# Side-chain swaps in a minibinder against a fungal cupin domain

The binder covers a surface of mixed strand and loop, where exposed aromatic rings lie among polar side chains and backbone groups open to hydrogen bonding. This surface belongs to a cupin type-1 domain-containing protein from leotiomyceta. The 64-residue minibinder meets it with its second and third helices and the loop between them. All structures and outcomes here come from computational prediction, and no binding has been measured.

Target sequence: MYSITMPPAVSPPERYLIKKSTPYVPNSPFPVLIYRSALPPNPDVKSTCETIVPNNWLNGGVFSHYPAHHFHSVTNECYAIFKGHSQLLLGRGPLDPESADDTLVELRARDVIVIPAGVAHCNIKSSEDYGYVGLYPKGSPHYDNNFCKADTEETLEKTKNARAVPIPDSDPIYGLGGILVDIWKEAGSSR

Starting binder: MFLLLEFFSDEVDEEQRDLARRRFEDLLDLIENGGDDMSPNQIRQQFRSFIEFLQEMKEQAEEQ

Modelled complex:
Amino acid sequence: MYSITMPPAVSPPERYLIKKSTPYVPNSPFPVLIYRSALPPNPDVKSTCETIVPNNWLNGGVFSHYPAHHFHSVTNECYAIFKGHSQLLLGRGPLDPESADDTLVELRARDVIVIPAGVAHCNIKSSEDYGYVGLYPKGSPHYDNNFCKADTEETLEKTKNARAVPIPDSDPIYGLGGILVDIWKEAGSSR
Amino acid sequence: MFLLLEFFSDEVDEEQRDLARRRFEDLLDLIENGGDDMSPNQIRQQFRSFIEFLQEMKEQAEEQ
């Protein structure tokens, strides 16, 4: 390390730990990470992919307002916001009671969020132009969609699957051995 | 719809057809599980994004 006093080009990610399961939602011991303003200015789909795909998170599609509560049990997921803004709800499904303690995060163009396998999420309110690229670690299976309505036995099976998803070796913003890897490895050694 | 039928032809390989099928099923699942919380414009945007995905896949396949 040749200099430790240089400020980083991108601020460290915000962390949101959504650890507690519900009867319908696994959630995760790994925190959700939000990299604020991590994309280049005036992003679009192409420049977003050029920023993240070299870090071994592969383009899985372009999406907009997605209000269906869901989690993926076989892969981690990254949203890279290239247009507009949205409020995202983390950690519960439609059959779970609403709470004043709900984790709501605001996302806007240039932000990148990493959502661990098992963490439920959905868009609550989005601008008309809201758009993001969904990206997935290289080597992951194609994502599954779990809508947080399954019985206990299926939900337990999905929880075991989510817990078995490997920590990626590459951070979507910082690349190989980046800060996501350090954060999630630290969280994994505590569990 | 006509573009969707083209993707289920023999001219597109099996892997691409399967991916297109899964992306279409994702769209149906979204509407079933979240459609009541989407405006007509938001629904149109999701279909537009899906059509653009199919067009990009077809263009990439033609480069082979």

Each candidate carries one or more swaps in the binder and is compared with the parent sequence, the best design up to that point.

## 1. Gly34Ser + Ser49Glu

Binder Gly34, at the end of helix 2, grazes target Pro67 and Ala68, while Ser49 in helix 3 brushes target Val62. Predicted binding is reduced. Ser34 rests against Pro67, and Glu49 only skims target Val62, Phe63 and Ser64. Crowding at 34 or an unpartnered charge at 49 could be responsible.

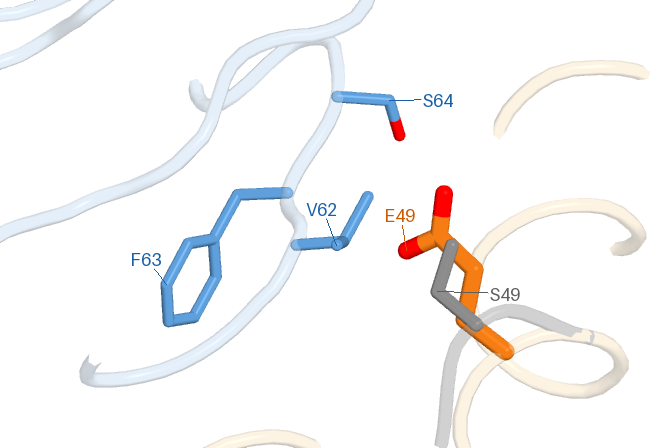
Ser49Glu beside target Val62, Phe63 and Ser64, with the old side chain gray, the new one orange and target residues blue, as in all close-ups. These views use one predicted model apiece and draw its polar contacts as dashes; the text goes by what most predictions agree on, which may be fewer bonds.

## 2. Asn33Asp + Met38Phe

In helix 2, Asn33 lies against target Phe147 and hydrogen-bonds to target Lys149; Met38, in the binder's loop, touches target Pro67. The candidate ranks far lower. The binder can no longer be placed reliably, so contacts cannot show whether the added charge or the rigid ring is at fault.

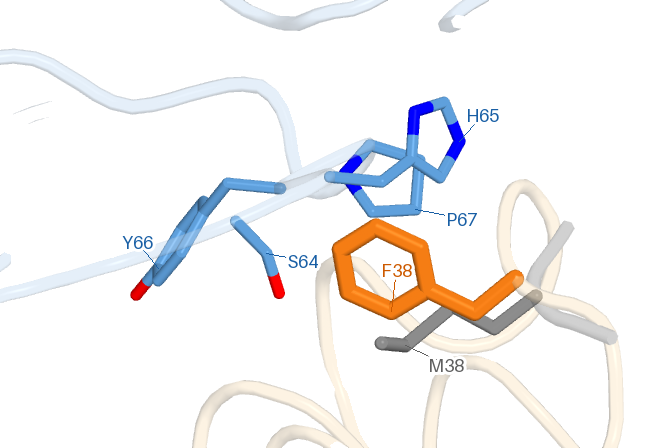
Met38Phe near target Ser64, His65, Tyr66 and Pro67, with the variant laid onto the earlier design's pose.

## 3. Gly34Ala

This swap adds a methyl group where the binder's glycine lightly meets target Pro67 and Ala68. Predicted binding is sharply reduced. Ala34 presses against both residues, but the backbone hydrogen bond from binder Asp37 to target His65 disappears. Together with the serine candidate, this suggests that the helix end needs glycine's small size or backbone freedom to seat the following loop.

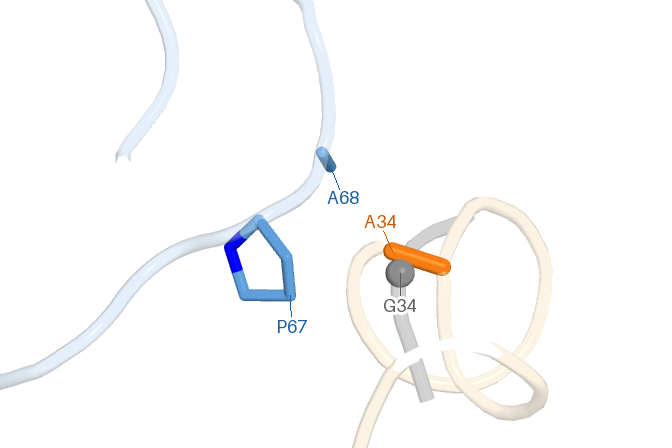
Gly34Ala beside target Pro67 and Ala68.

## 4. Gln42His

Gln42, early in helix 3, leans on target His65. The swap is predicted to destabilize the complex severely. No dependable binding geometry emerges. A shorter, stiffer imidazole may fit poorly where the flexible glutamine lies, though no contacts confirm this.

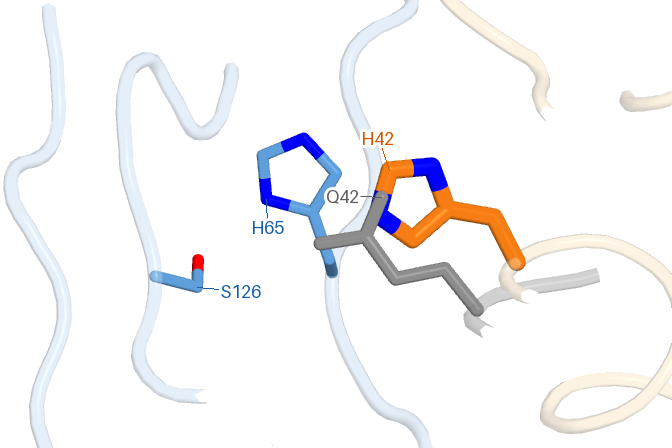
Gln42His near target His65 and Ser126.

## 5. Asp29Tyr

Asp29 in helix 2 holds a carboxylate against the ring of target Phe147. Predicted binding is improved, and the candidate becomes the parent sequence. Tyr29 contacts target Ala68 as well as Phe147 and hydrogen-bonds to target Lys149. Along the same helix, Leu19 replaces Arg22 against target His142, and Arg23 takes over from Asp26 in bonding to target Tyr143. An aromatic ring probably suits the nonpolar Ala68 and Phe147 better than a charge does.

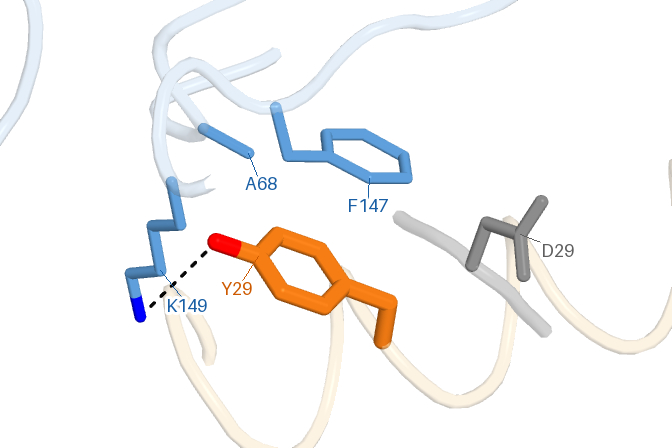
Asp29Tyr with target Ala68, Phe147 and Lys149.

## 6. Arg22Ile + Asn41Lys

Arg22 in helix 2 has only glancing contact with target Tyr143 and Asp144, and Asn41 in helix 3 hydrogen-bonds to target Glu128. The pair ranks much lower. Ile22 settles against target His142 and Tyr143, and Lys41 forms a salt bridge with Glu128. However, binder Arg23 loses its bond to Tyr143, and Asp26 draws away from target Asn145 and Phe147. This rearrangement of helix 2 may outweigh the new contacts.

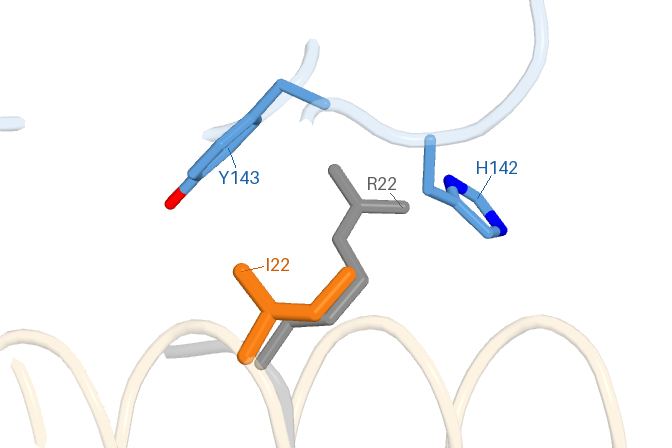
Arg22Ile beside target His142 and Tyr143, with the old binder laid onto the new pose.

## 7. Leu19Arg

Leu19 in helix 2 sits against target His142. With arginine here, predicted binding is reduced. Arg19 still reaches His142, but binder Arg23 loses its hydrogen bond to target Tyr143, and Gln45 fits less closely against target Ser64. A long cation close to Arg22 and Arg23 may unsettle a site that a compact nonpolar group fills comfortably.

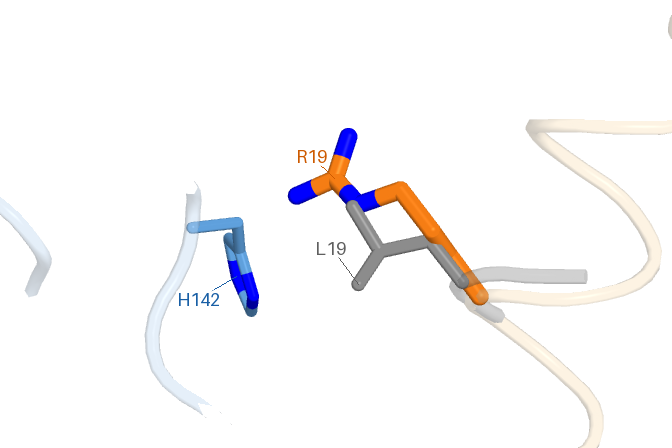
Leu19Arg beside target His142.

## 8. Asp26Gln + Leu30Tyr

Both positions lie in helix 2. Asp26 hydrogen-bonds to target Asn145 and touches target Phe147, while Leu30 covers target Tyr66 and Pro67. The candidate is predicted to destabilize the complex strongly. Its placement on the target is uncertain. Both swaps add bulk near the middle of the interface, so crowding is plausible, but neither is tested alone.

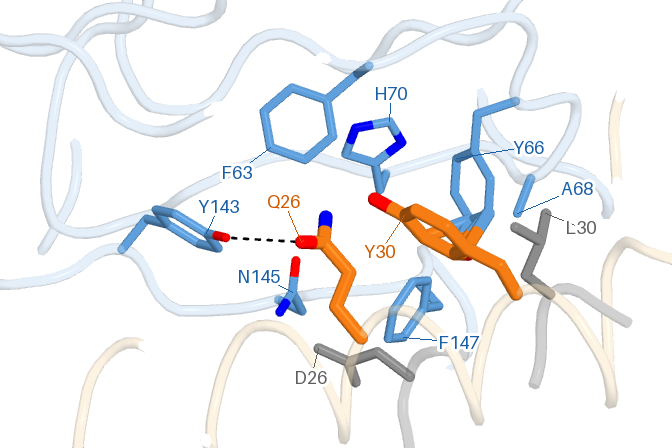
Asp26Gln + Leu30Tyr amid target Phe63, Tyr66, Ala68, His70, Tyr143, Asn145 and Phe147.

## 9. Tyr29Ile + Gln45Lys

Binder Tyr29 spans target Ala68, Phe147 and Lys149, and Gln45 in helix 3 hydrogen-bonds to target Ser64. Predicted binding is greatly reduced. The model gives no trustworthy arrangement of the two chains. Isoleucine lacks tyrosine's flat ring and reach, which may matter, although the new charge at 45 could also contribute.

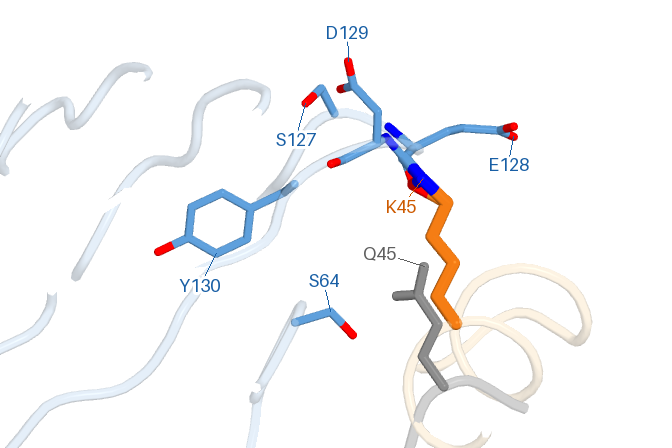
Gln45Lys near target Ser64, Ser127, Glu128, Asp129 and Tyr130.

## 10. Arg23Ala + Tyr29Phe

In helix 2, Arg23 hydrogen-bonds to target Tyr143, while Tyr29 bonds to target Lys149 and lies over Ala68 and Phe147. This candidate ranks lower. Ala23 makes no lasting contact, and Phe29 keeps only Phe147. Binder Asp26 shifts from target Asn145 to Tyr143. Each swap removes a hydrogen-bonding group, so either could account for the decline.

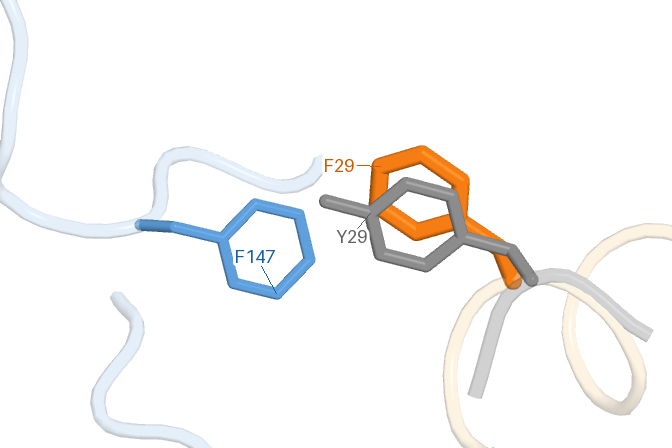
Tyr29Phe beside target Phe147, with the old binder laid onto the new pose.

## 11. Gln45Ala

Binder Gln45 rests on target Ser64 and hydrogen-bonds to it. Predicted binding is essentially unchanged, and the parent sequence stays. Ala45 hardly reaches Ser64, and binder Asn41 also loses its bonds to target Glu128. These polar contacts appear to add little, perhaps because water serves as an equally good partner.

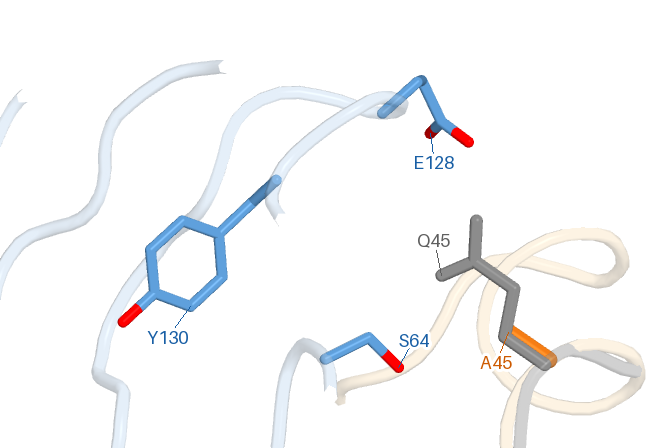
Gln45Ala near target Ser64, Glu128 and Tyr130.

## 12. Arg23Gln + Glu56Tyr

Binder Arg23 bonds to target Tyr143, whereas Glu56, late in helix 3, has no persistent partner on the target. The pair is predicted to stabilize the complex, and both swaps enter the parent sequence.

Gln23 hydrogen-bonds to the backbone of target Val62, touches Phe63 and bonds to Tyr143 through its own backbone. Tyr56 lies across target Val45, Cys49 and Asn59. Elsewhere, binder Asp18 gains a bond to target His142, while Tyr29 loses its bond to Lys149. The neutral amide probably suits the exposed strand backbone, and the ring covers a new, largely nonpolar patch, but their contributions cannot be separated.

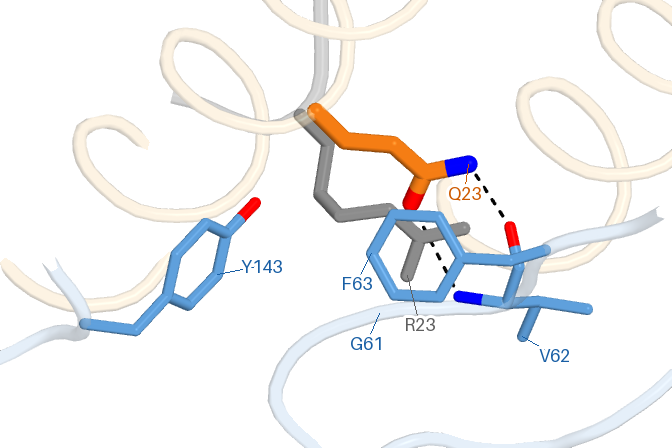
Arg23Gln with target Gly61, Val62, Phe63 and Tyr143, with the old binder laid onto the new pose.

## 13. Leu19Arg + Asn33Val

Binder Leu19 now touches target Gly60 and His142, and Asn33 has no regular target contact. The candidate ranks below the parent sequence. Arg19 bonds to the backbone of target Asn59, while Val33 finds no partner. Binder Asp18 lets go of His142, and Arg22 loses a bond to the backbone of target Tyr143. As in candidate 7, arginine at 19 seems to disturb its neighbors, though valine may share the cost.

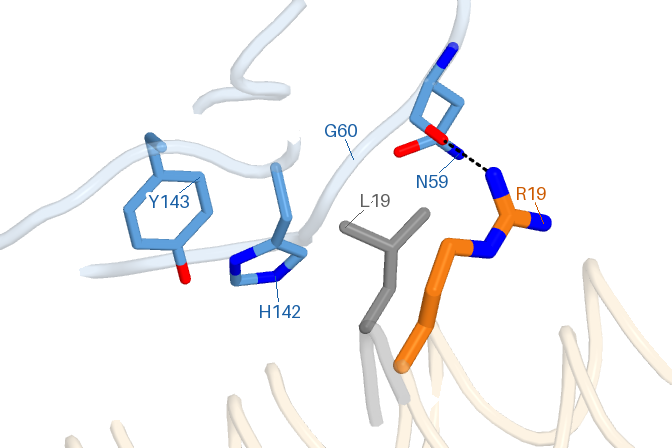
Leu19Arg among target Asn59, Gly60, His142 and Tyr143.

## 14. Asp37Lys

Asp37, in the binder's loop, touches target Pro67 and bonds through its backbone to target His65. Reversing its charge is predicted to destabilize the complex. Lys37 keeps the Pro67 contact but not the hydrogen bond, and distant binder residues Asp18 and Leu19 lose target His142 and Gly60, respectively. Aspartate may help shape the loop so that its backbone meets His65.

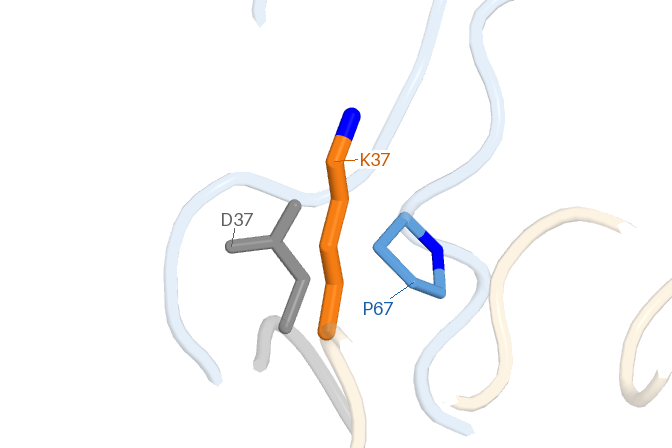
Asp37Lys beside target Pro67.

## 15. Gln23Met + Ser49Pro

Binder Gln23 links target Val62, Phe63 and Tyr143, and Ser49 nestles against Val62 and Phe63 from helix 3. Predicted binding is reduced by a wide margin. The binder shifts, leaving Met23 without a stable contact and Pro49 touching only Phe63. Methionine cannot reproduce the amide's hydrogen bond, and proline tends to distort a helix, so both are plausible causes.

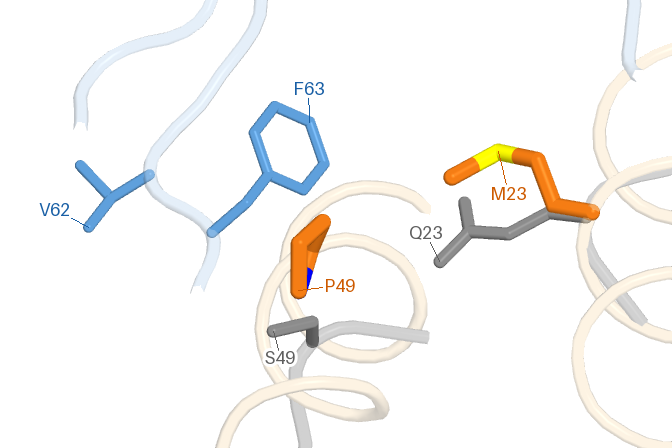
Gln23Met + Ser49Pro near target Val62 and Phe63, with the old binder laid onto the new pose.

## 16. Asp18Pro + Glu52Tyr

Asp18 in helix 2 hydrogen-bonds to target His142, and Glu52 in helix 3 lies along target Val45. The candidate ranks far below the parent sequence. Pro18 is out of contact, and Tyr52 meets target Val62 instead of Val45. Binder Leu19, Arg22 and Gln23 all lose interactions, consistent with proline disrupting helix 2, though an effect of the tyrosine cannot be excluded.

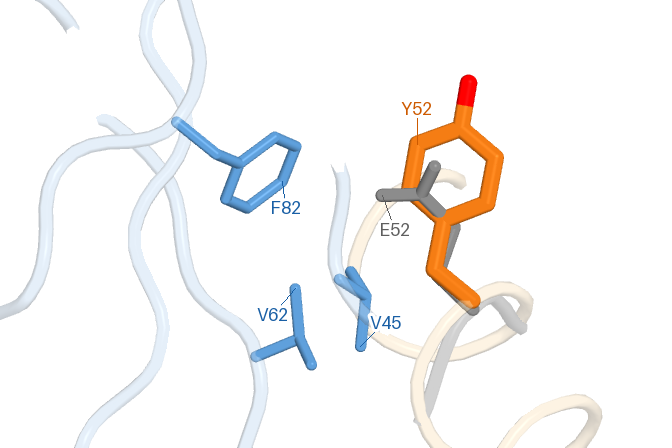
Glu52Tyr near target Val45, Val62 and Phe82.

## 17. Ser49Gly

This swap removes the small binder side chain that touches target Val62 and Phe63. The ranking hardly moves, and the swap is not kept. Gly49 just grazes Val62. Binder Tyr56 loses target Val45, while Asp26 gains target Phe63 and Asn41 bonds to the backbone of target Glu128. The serine side chain seems dispensable, or these small adjustments offset its loss.

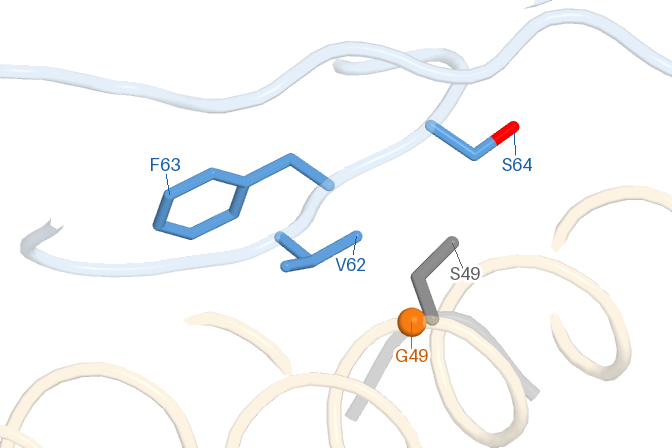
Ser49Gly beside target Val62, Phe63 and Ser64.

## 18. Asp26Ser + Asn41Lys

Binder Asp26 hydrogen-bonds to target Tyr66, Tyr143 and Asn145, while Asn41 only brushes target Glu128. Predicted binding is about the same, so the parent sequence is retained. Ser26 bonds to Asn145 and, through its backbone, to Tyr66, but not to Tyr143. Lys41 again forms a salt bridge with Glu128. A small polar residue may suffice at 26, unless the salt bridge masks a loss.

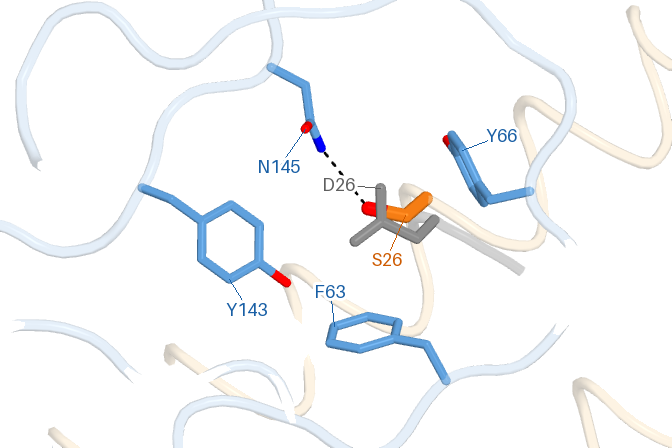
Asp26Ser among target Phe63, Tyr66, Tyr143 and Asn145.

## Final design and the target's preferences

The best design is candidate 12, carrying Arg23Gln + Asp29Tyr + Glu56Tyr. It ranks far above the starting binder, and its interface is predicted with confidence.

Final binder: MFLLLEFFSDEVDEEQRDLARRQFEDLLYLIENGGDDMSPNQIRQQFRSFIEFLQYMKEQAEEQ

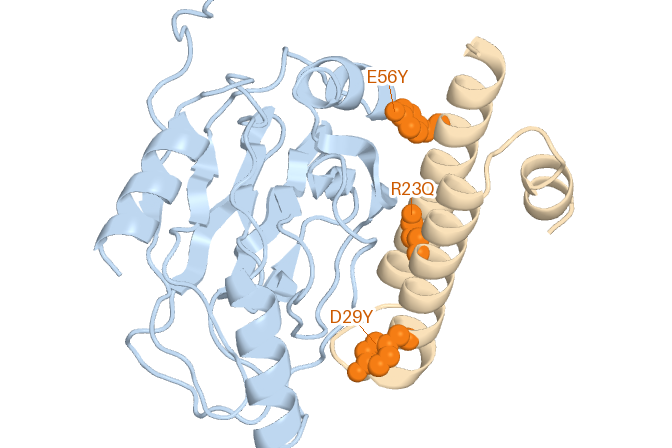
The whole final complex, with the target pale blue, the binder pale orange and side chains that differ from the start shown as orange spheres.

Along helix 2, the predictions favor tyrosine at 29 over target Ala68 and Phe147, the only gain traced to a single swap. They also favor leucine at 19 against target Gly60 and His142, and a small polar residue at 26 near target Tyr66 and Asn145. Glutamine at 23, bonding to the backbone of target Val62, is favored jointly with tyrosine at 56, which extends helix 3 contacts over target Val45, Cys49 and Asn59. Binder Leu30 and Phe53 supply nonpolar contacts with target Tyr66 and the Asn59 to Val62 strand, respectively.

Around target His65 and Pro67, the predictions favor keeping binder Gly34, Asp37 and Gln42. Positions 45 and 49 tolerate smaller residues, and neither candidate with a salt bridge to target Glu128 ranks higher. The swaps to avoid are arginine at 19, a side chain at 34, lysine at 37 and histidine at 42. Helix prolines and added bulk at 26 and 30 also appear unfavorable, though that evidence comes only from paired swaps.